The target is 3-hydroxyacyl-ACP dehydratase from Desulfovibrionaceae.

Target sequence: MISLETAVRAAGSPLHLTENGFEKTFVFPPDFVGFDGHFPGAPILPAVVQLMAGAQAAAEALSQLRAGHYTVSGVMRAKFLKPVEPDEQLVVTGTLTEDGAAPYAVVRILSGEDAVSHFRVTFSEVKP

Starting binder sequence: MDKKLVFSKDSPYAHVLEDGKLRPVPYFNPYDKEIDVLPPDLVDLTEEEKELVRKQNGWVVIIN

All structures and outcomes here are computed, so each verdict reflects a prediction about the interface and not a laboratory measurement.

## Round 1: K9->R

K9->R is predicted to be helpful. In a binder loop, K9 rests against the target's M52. Arginine keeps that contact and adds a salt bridge to the target's E5, perhaps because its longer side chain reaches the carboxylate in this pose. The variant becomes the parent sequence.

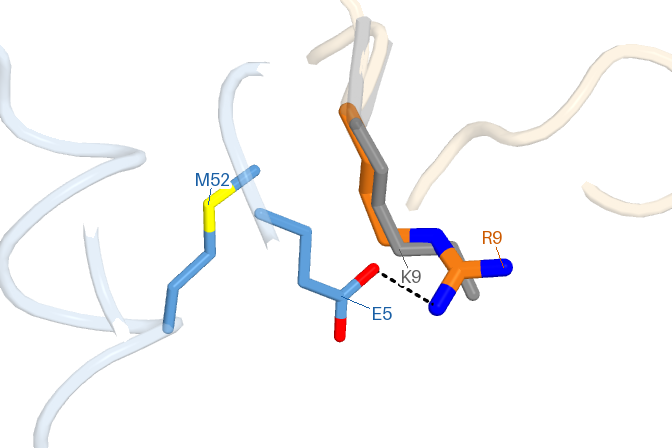
K9->R beside target E5 and M52, with the old side chain gray, the new one orange and target residues blue. Throughout, dashed lines are the polar contacts of just the one model drawn; a bond that most other predictions lack is treated as absent in the text.

## Round 2: R9->K/P12->E

R9->K/P12->E comes out far behind in the prediction. In the parent sequence, R9 pairs with target E5 and P12 lies against target H38 and P46; the variant cannot be placed reliably. The starting binder also had lysine, so suspicion falls on exchanging a rigid proline for a flexible, charged glutamate. Both mutations are dropped.

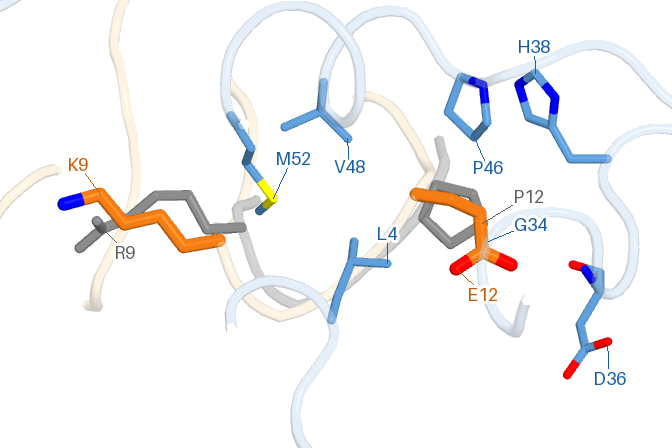
R9->K/P12->E, with target residues including H38, P46 and M52.

## Round 3: W59->F

W59->F is predicted to be harmful. From the binder's last strand, W59 touches target L51, M52 and V72. The smaller ring may cover this hydrophobic patch less well in the current pose, though the variant's structure is too uncertain to confirm it. W59 stays.

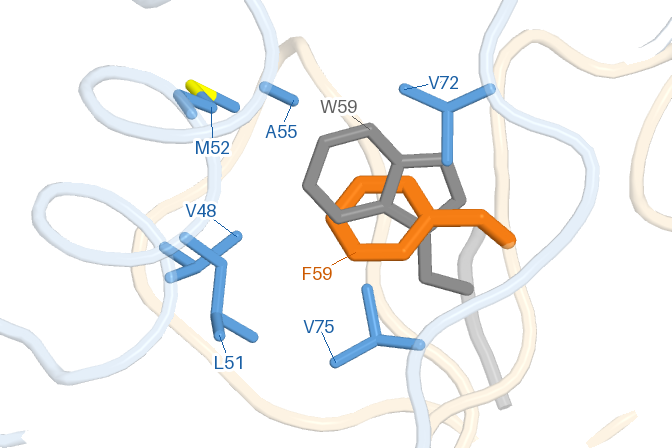
W59->F near target L51, M52 and V72.

## Round 4: I62->K

I62->K falls behind in the prediction and is discarded. The binder's I62 forms backbone hydrogen bonds with target V75, R77 and A78 while leaning on M76. No dependable pose emerges with lysine, which may support this strand pairing less well than a branched, hydrophobic residue.

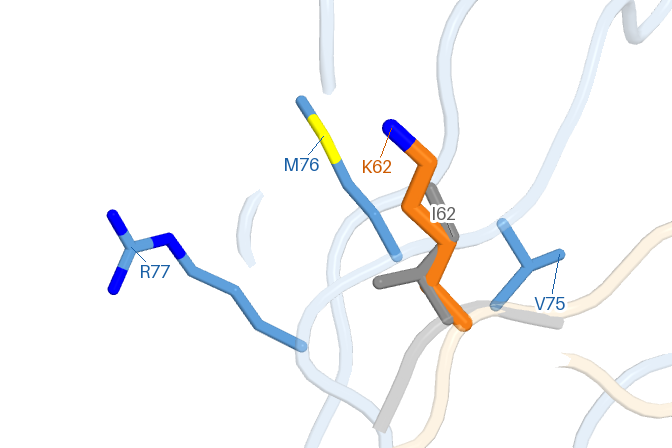
I62->K alongside target V75, M76 and R77.

## Round 5: F7->W

F7->W is predicted to be very harmful. F7, on the binder's first strand, nestles against A47, V48 and L51 of a target helix. Tryptophan leaves the binder's placement uncertain, suggesting that its larger ring suits this spot poorly. The parent sequence keeps F7.

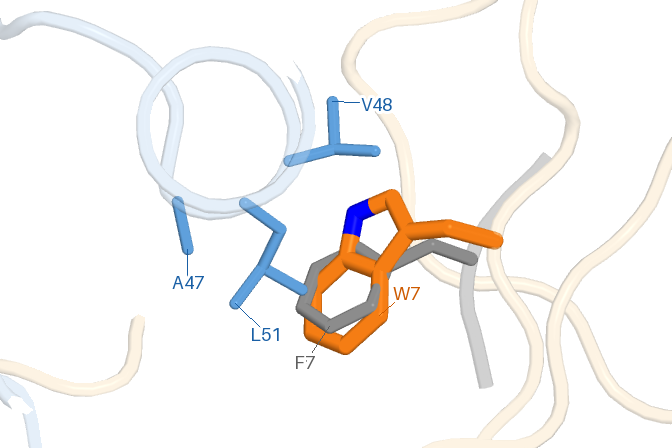
F7->W against target A47, V48 and L51.

## Round 6: S11->T

With S11->T, the binder comes out far behind in the prediction. Its loop residue S11 only grazes target L4 and V48, yet the variant has no reliable pose. Such light contacts do not explain so large a loss. S11 is retained.

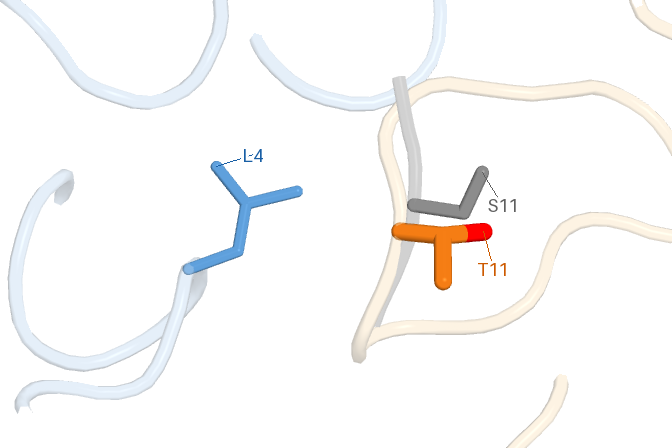
S11->T near target L4.

## Round 7: F7->K/S11->E

F7->K/S11->E is predicted to be strongly harmful, and neither mutation is kept. Charges replace both the ring on target A47, V48 and L51 and the small serine near L4, and the complex becomes uncertain. Charged groups plausibly suit these nonpolar surfaces badly, but the two effects cannot be separated.

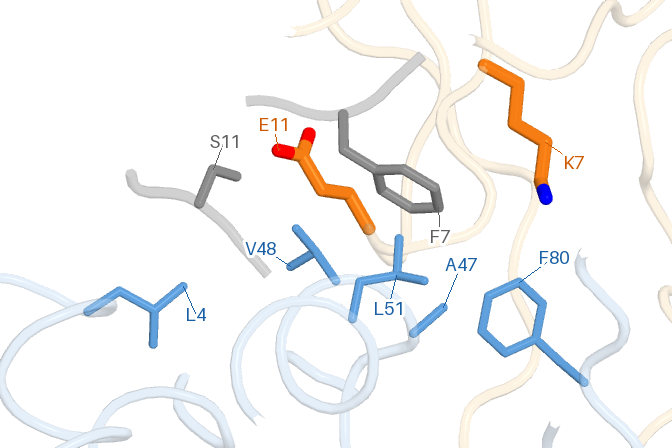
F7->K/S11->E laid onto the earlier pose, with target L4, A47, V48, L51 and F80.

## Round 8: P39->K

P39->K comes out ahead in the prediction. The binder's loop residue P39 has no lasting target contact, whereas K39 hydrogen-bonds to the backbone of target V72, rests on S73 and pairs with it backbone to backbone. Proline lacks a backbone NH, so removing it may be what permits this pairing.

The pose also shifts. Binder R9 gains a backbone hydrogen bond with target E5, P12 meets target G34, and Y13 bonds to the backbone of target D36. Meanwhile, binder Y13, Y31 and W59 lose touch with target H38, I44 and V72, respectively. This is the new parent sequence.

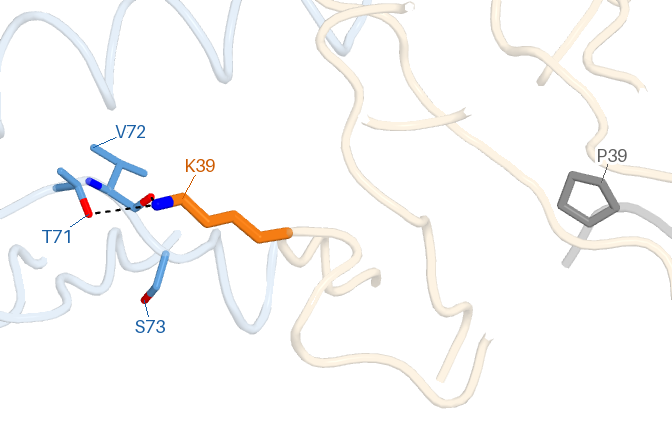
P39->K near target T71, V72 and S73, with the old binder laid onto the new pose.

## Round 9: E34->Q/W59->F

E34->Q/W59->F is predicted to be harmless, finishing about level with the parent sequence. In its binder loop, Q34 still touches target R77 and K79 but loses the salt bridge to R77. F59 contacts target G74 instead of L51 and M52, and binder Y13 and N57 let go of target G37 and E5, respectively. The contacts do not explain why these losses cost so little. Neither mutation is carried forward.

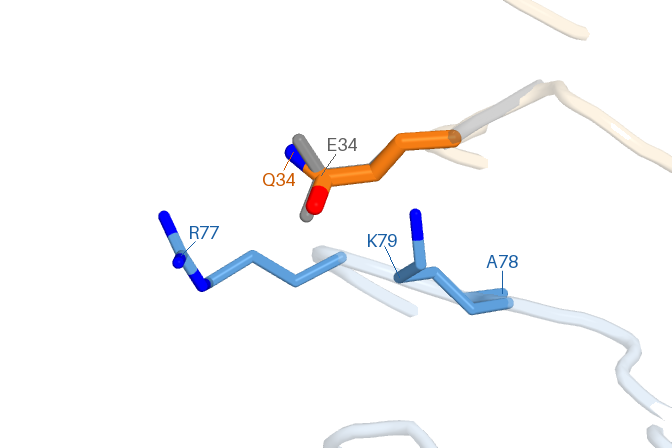
E34->Q beside target R77, A78 and K79.

## Round 10: F7->Y

F7->Y lands far behind in the prediction. The binder's F7 now sits on target V48 and L51, and tyrosine yields no trustworthy pose. Its added hydroxyl may be costly to bury against side chains that offer no hydrogen-bond partner. F7 remains.

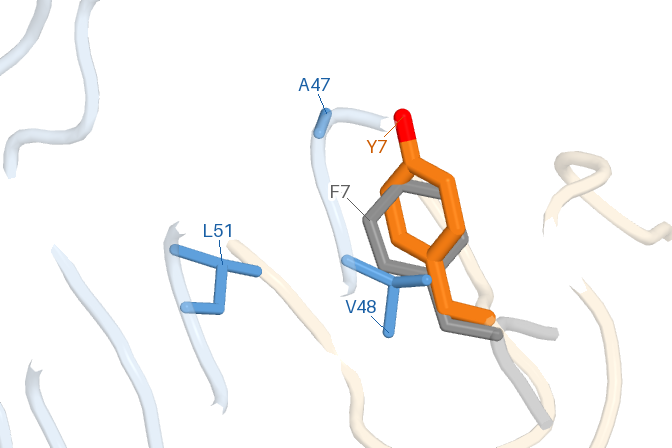
F7->Y with target A47, V48 and L51.

## Round 11: F7->H

F7->H is predicted to be very harmful and is set aside. Phenylalanine covers target V48 and L51, but with histidine the binder cannot be positioned with confidence. A smaller, more polar ring is probably a poor match for these aliphatic side chains.

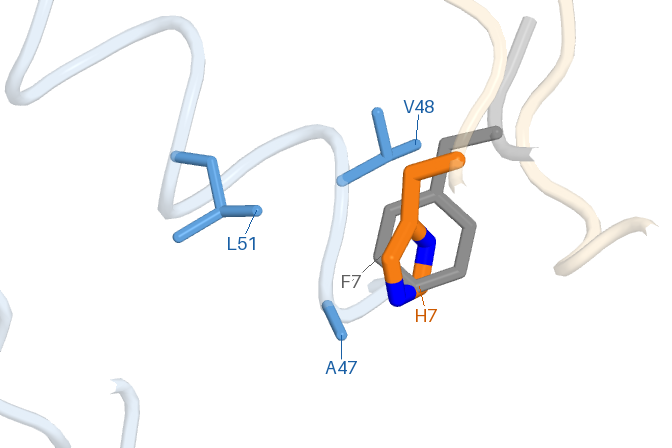
F7->H next to target A47, V48 and L51.

## Round 12: P26->E

P26->E comes out about even in the prediction. The binder's loop residue P26 just brushes target F39, and glutamate makes no consistent contact, so little appears to be lost or gained. The parent sequence is unchanged.

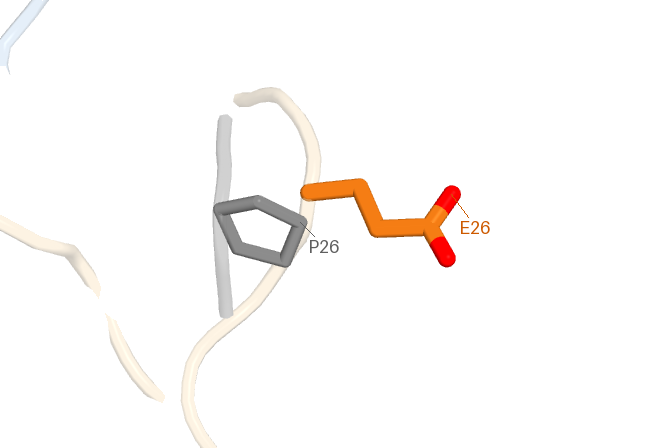
P26->E, with no target residue close enough to draw.

## Round 13: K39->T

K39->T is predicted to be helpful and joins the parent sequence. Threonine keeps the packing and backbone pairing with target S73 but gives up the hydrogen bond to V72. Binder L42 now also reaches S73, while P12 leaves target P46. Lysine's charge thus seems dispensable, and threonine's preference for extended backbones may suit pairing with a target strand.

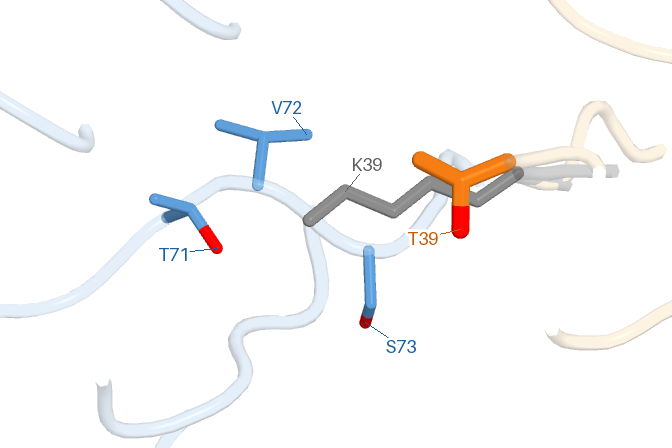
K39->T alongside target T71, V72 and S73.

## Round 14: F7->W

On the current parent sequence, F7->W comes out behind in the prediction. Tryptophan holds on to target V48 and L51 and adds A47. However, binder Y13 loses its hydrogen bond to target D36, and binder V37 parts from target V75. The bulkier ring may gain local contact at the expense of the wider fit, and it is not kept.

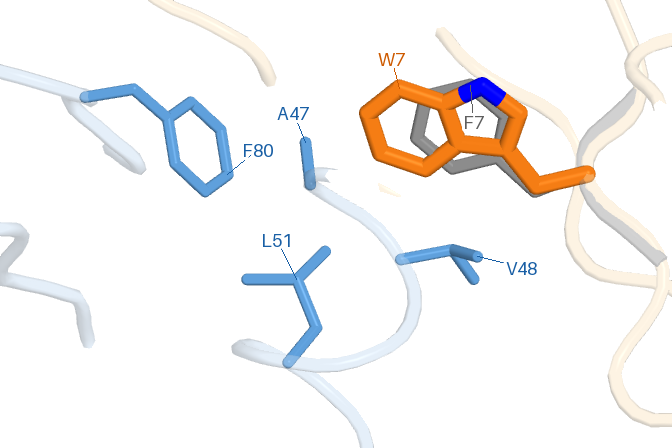
F7->W among target A47, V48, L51 and F80.

## Round 15: R9->K/Y13->V

R9->K/Y13->V moves ahead in the prediction and becomes the parent sequence. K9 retains the backbone hydrogen bond with target E5 and the packing against E5 and M52, but not the salt bridge. In the binder loop, V13 loses tyrosine's hydrogen bond to the backbone of target D36 and finds no stable partner. These losses do not account for the gain, and neither mutation can be credited alone.

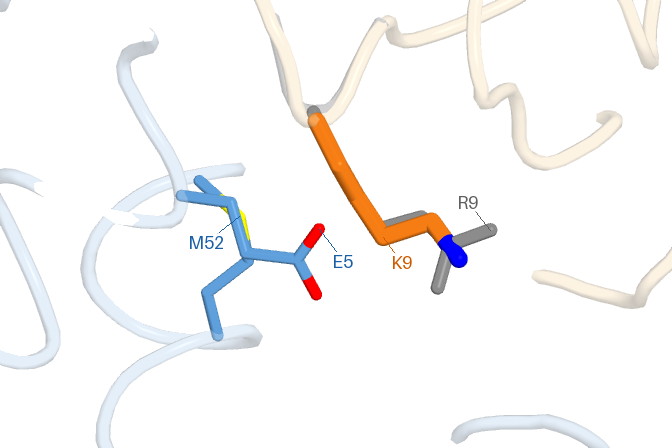
R9->K beside target E5 and M52.

## Round 16: P26->M

P26->M is predicted to be severely harmful and is rejected. Binder P26 makes only glancing contact with target F39, yet methionine leaves the pose unresolved. The contacts offer no explanation, especially as glutamate was tolerated here.

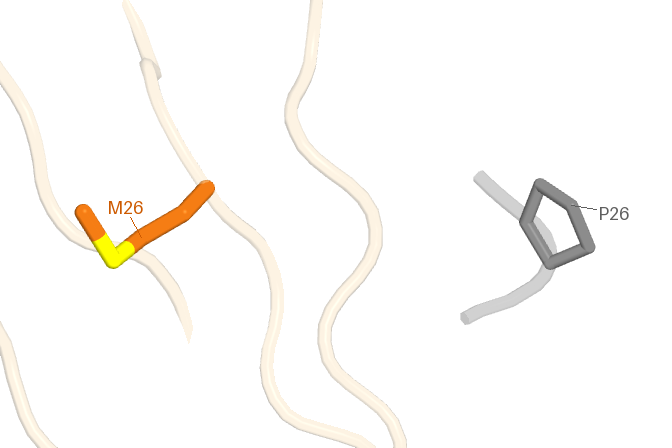
P26->M laid onto the earlier pose, with no target residue near enough to draw.

## What the target wants

The best design is the one from round 15: MDKKLVFSKDSPVAHVLEDGKLRPVPYFNPYDKEIDVLTPDLVDLTEEEKELVRKQNGWVVIIN

It comes out far ahead of the start in the prediction, with a confidently modelled interface. Because position 9 returns to lysine, its net mutations are Y13->V/P39->T.

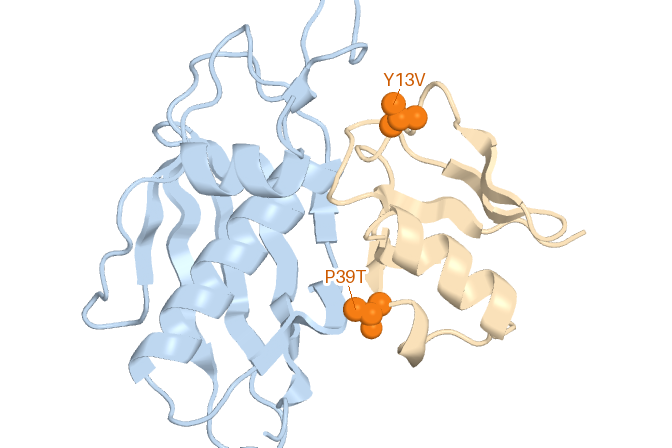
The final complex, with the target pale blue, the binder pale orange and side chains that differ from the start as orange spheres.

The predictions favor a binder that pairs its backbone with the target's stretch from S73 to A78. Binder I35, V37 and T39 do this in the final pose, whereas I62 supplied the pairing at the start. At position 39, threonine does better than lysine, and lysine better than proline.

They also favor hydrophobic cover for target V48, L51 and M52, supplied by binder F7 and W59. Position 7 prefers phenylalanine to every larger or more polar ring tried. Tryptophan is the safer choice at 59, although phenylalanine is tolerated together with E34->Q after the pose shifts. Binder Y27 adds packing against target F39, and P30 and Y31 against target F80.

Salt bridges appear less essential, since variants lacking the one to target E5 or R77 can hold level or advance. Either lysine or arginine at binder position 9 can lie against target E5 and M52. Besides replacing F7, the changes the predictions warn against include S11->T, P26->M, I62->K in the early pose, and the combinations that put glutamate at binder position 11 or 12.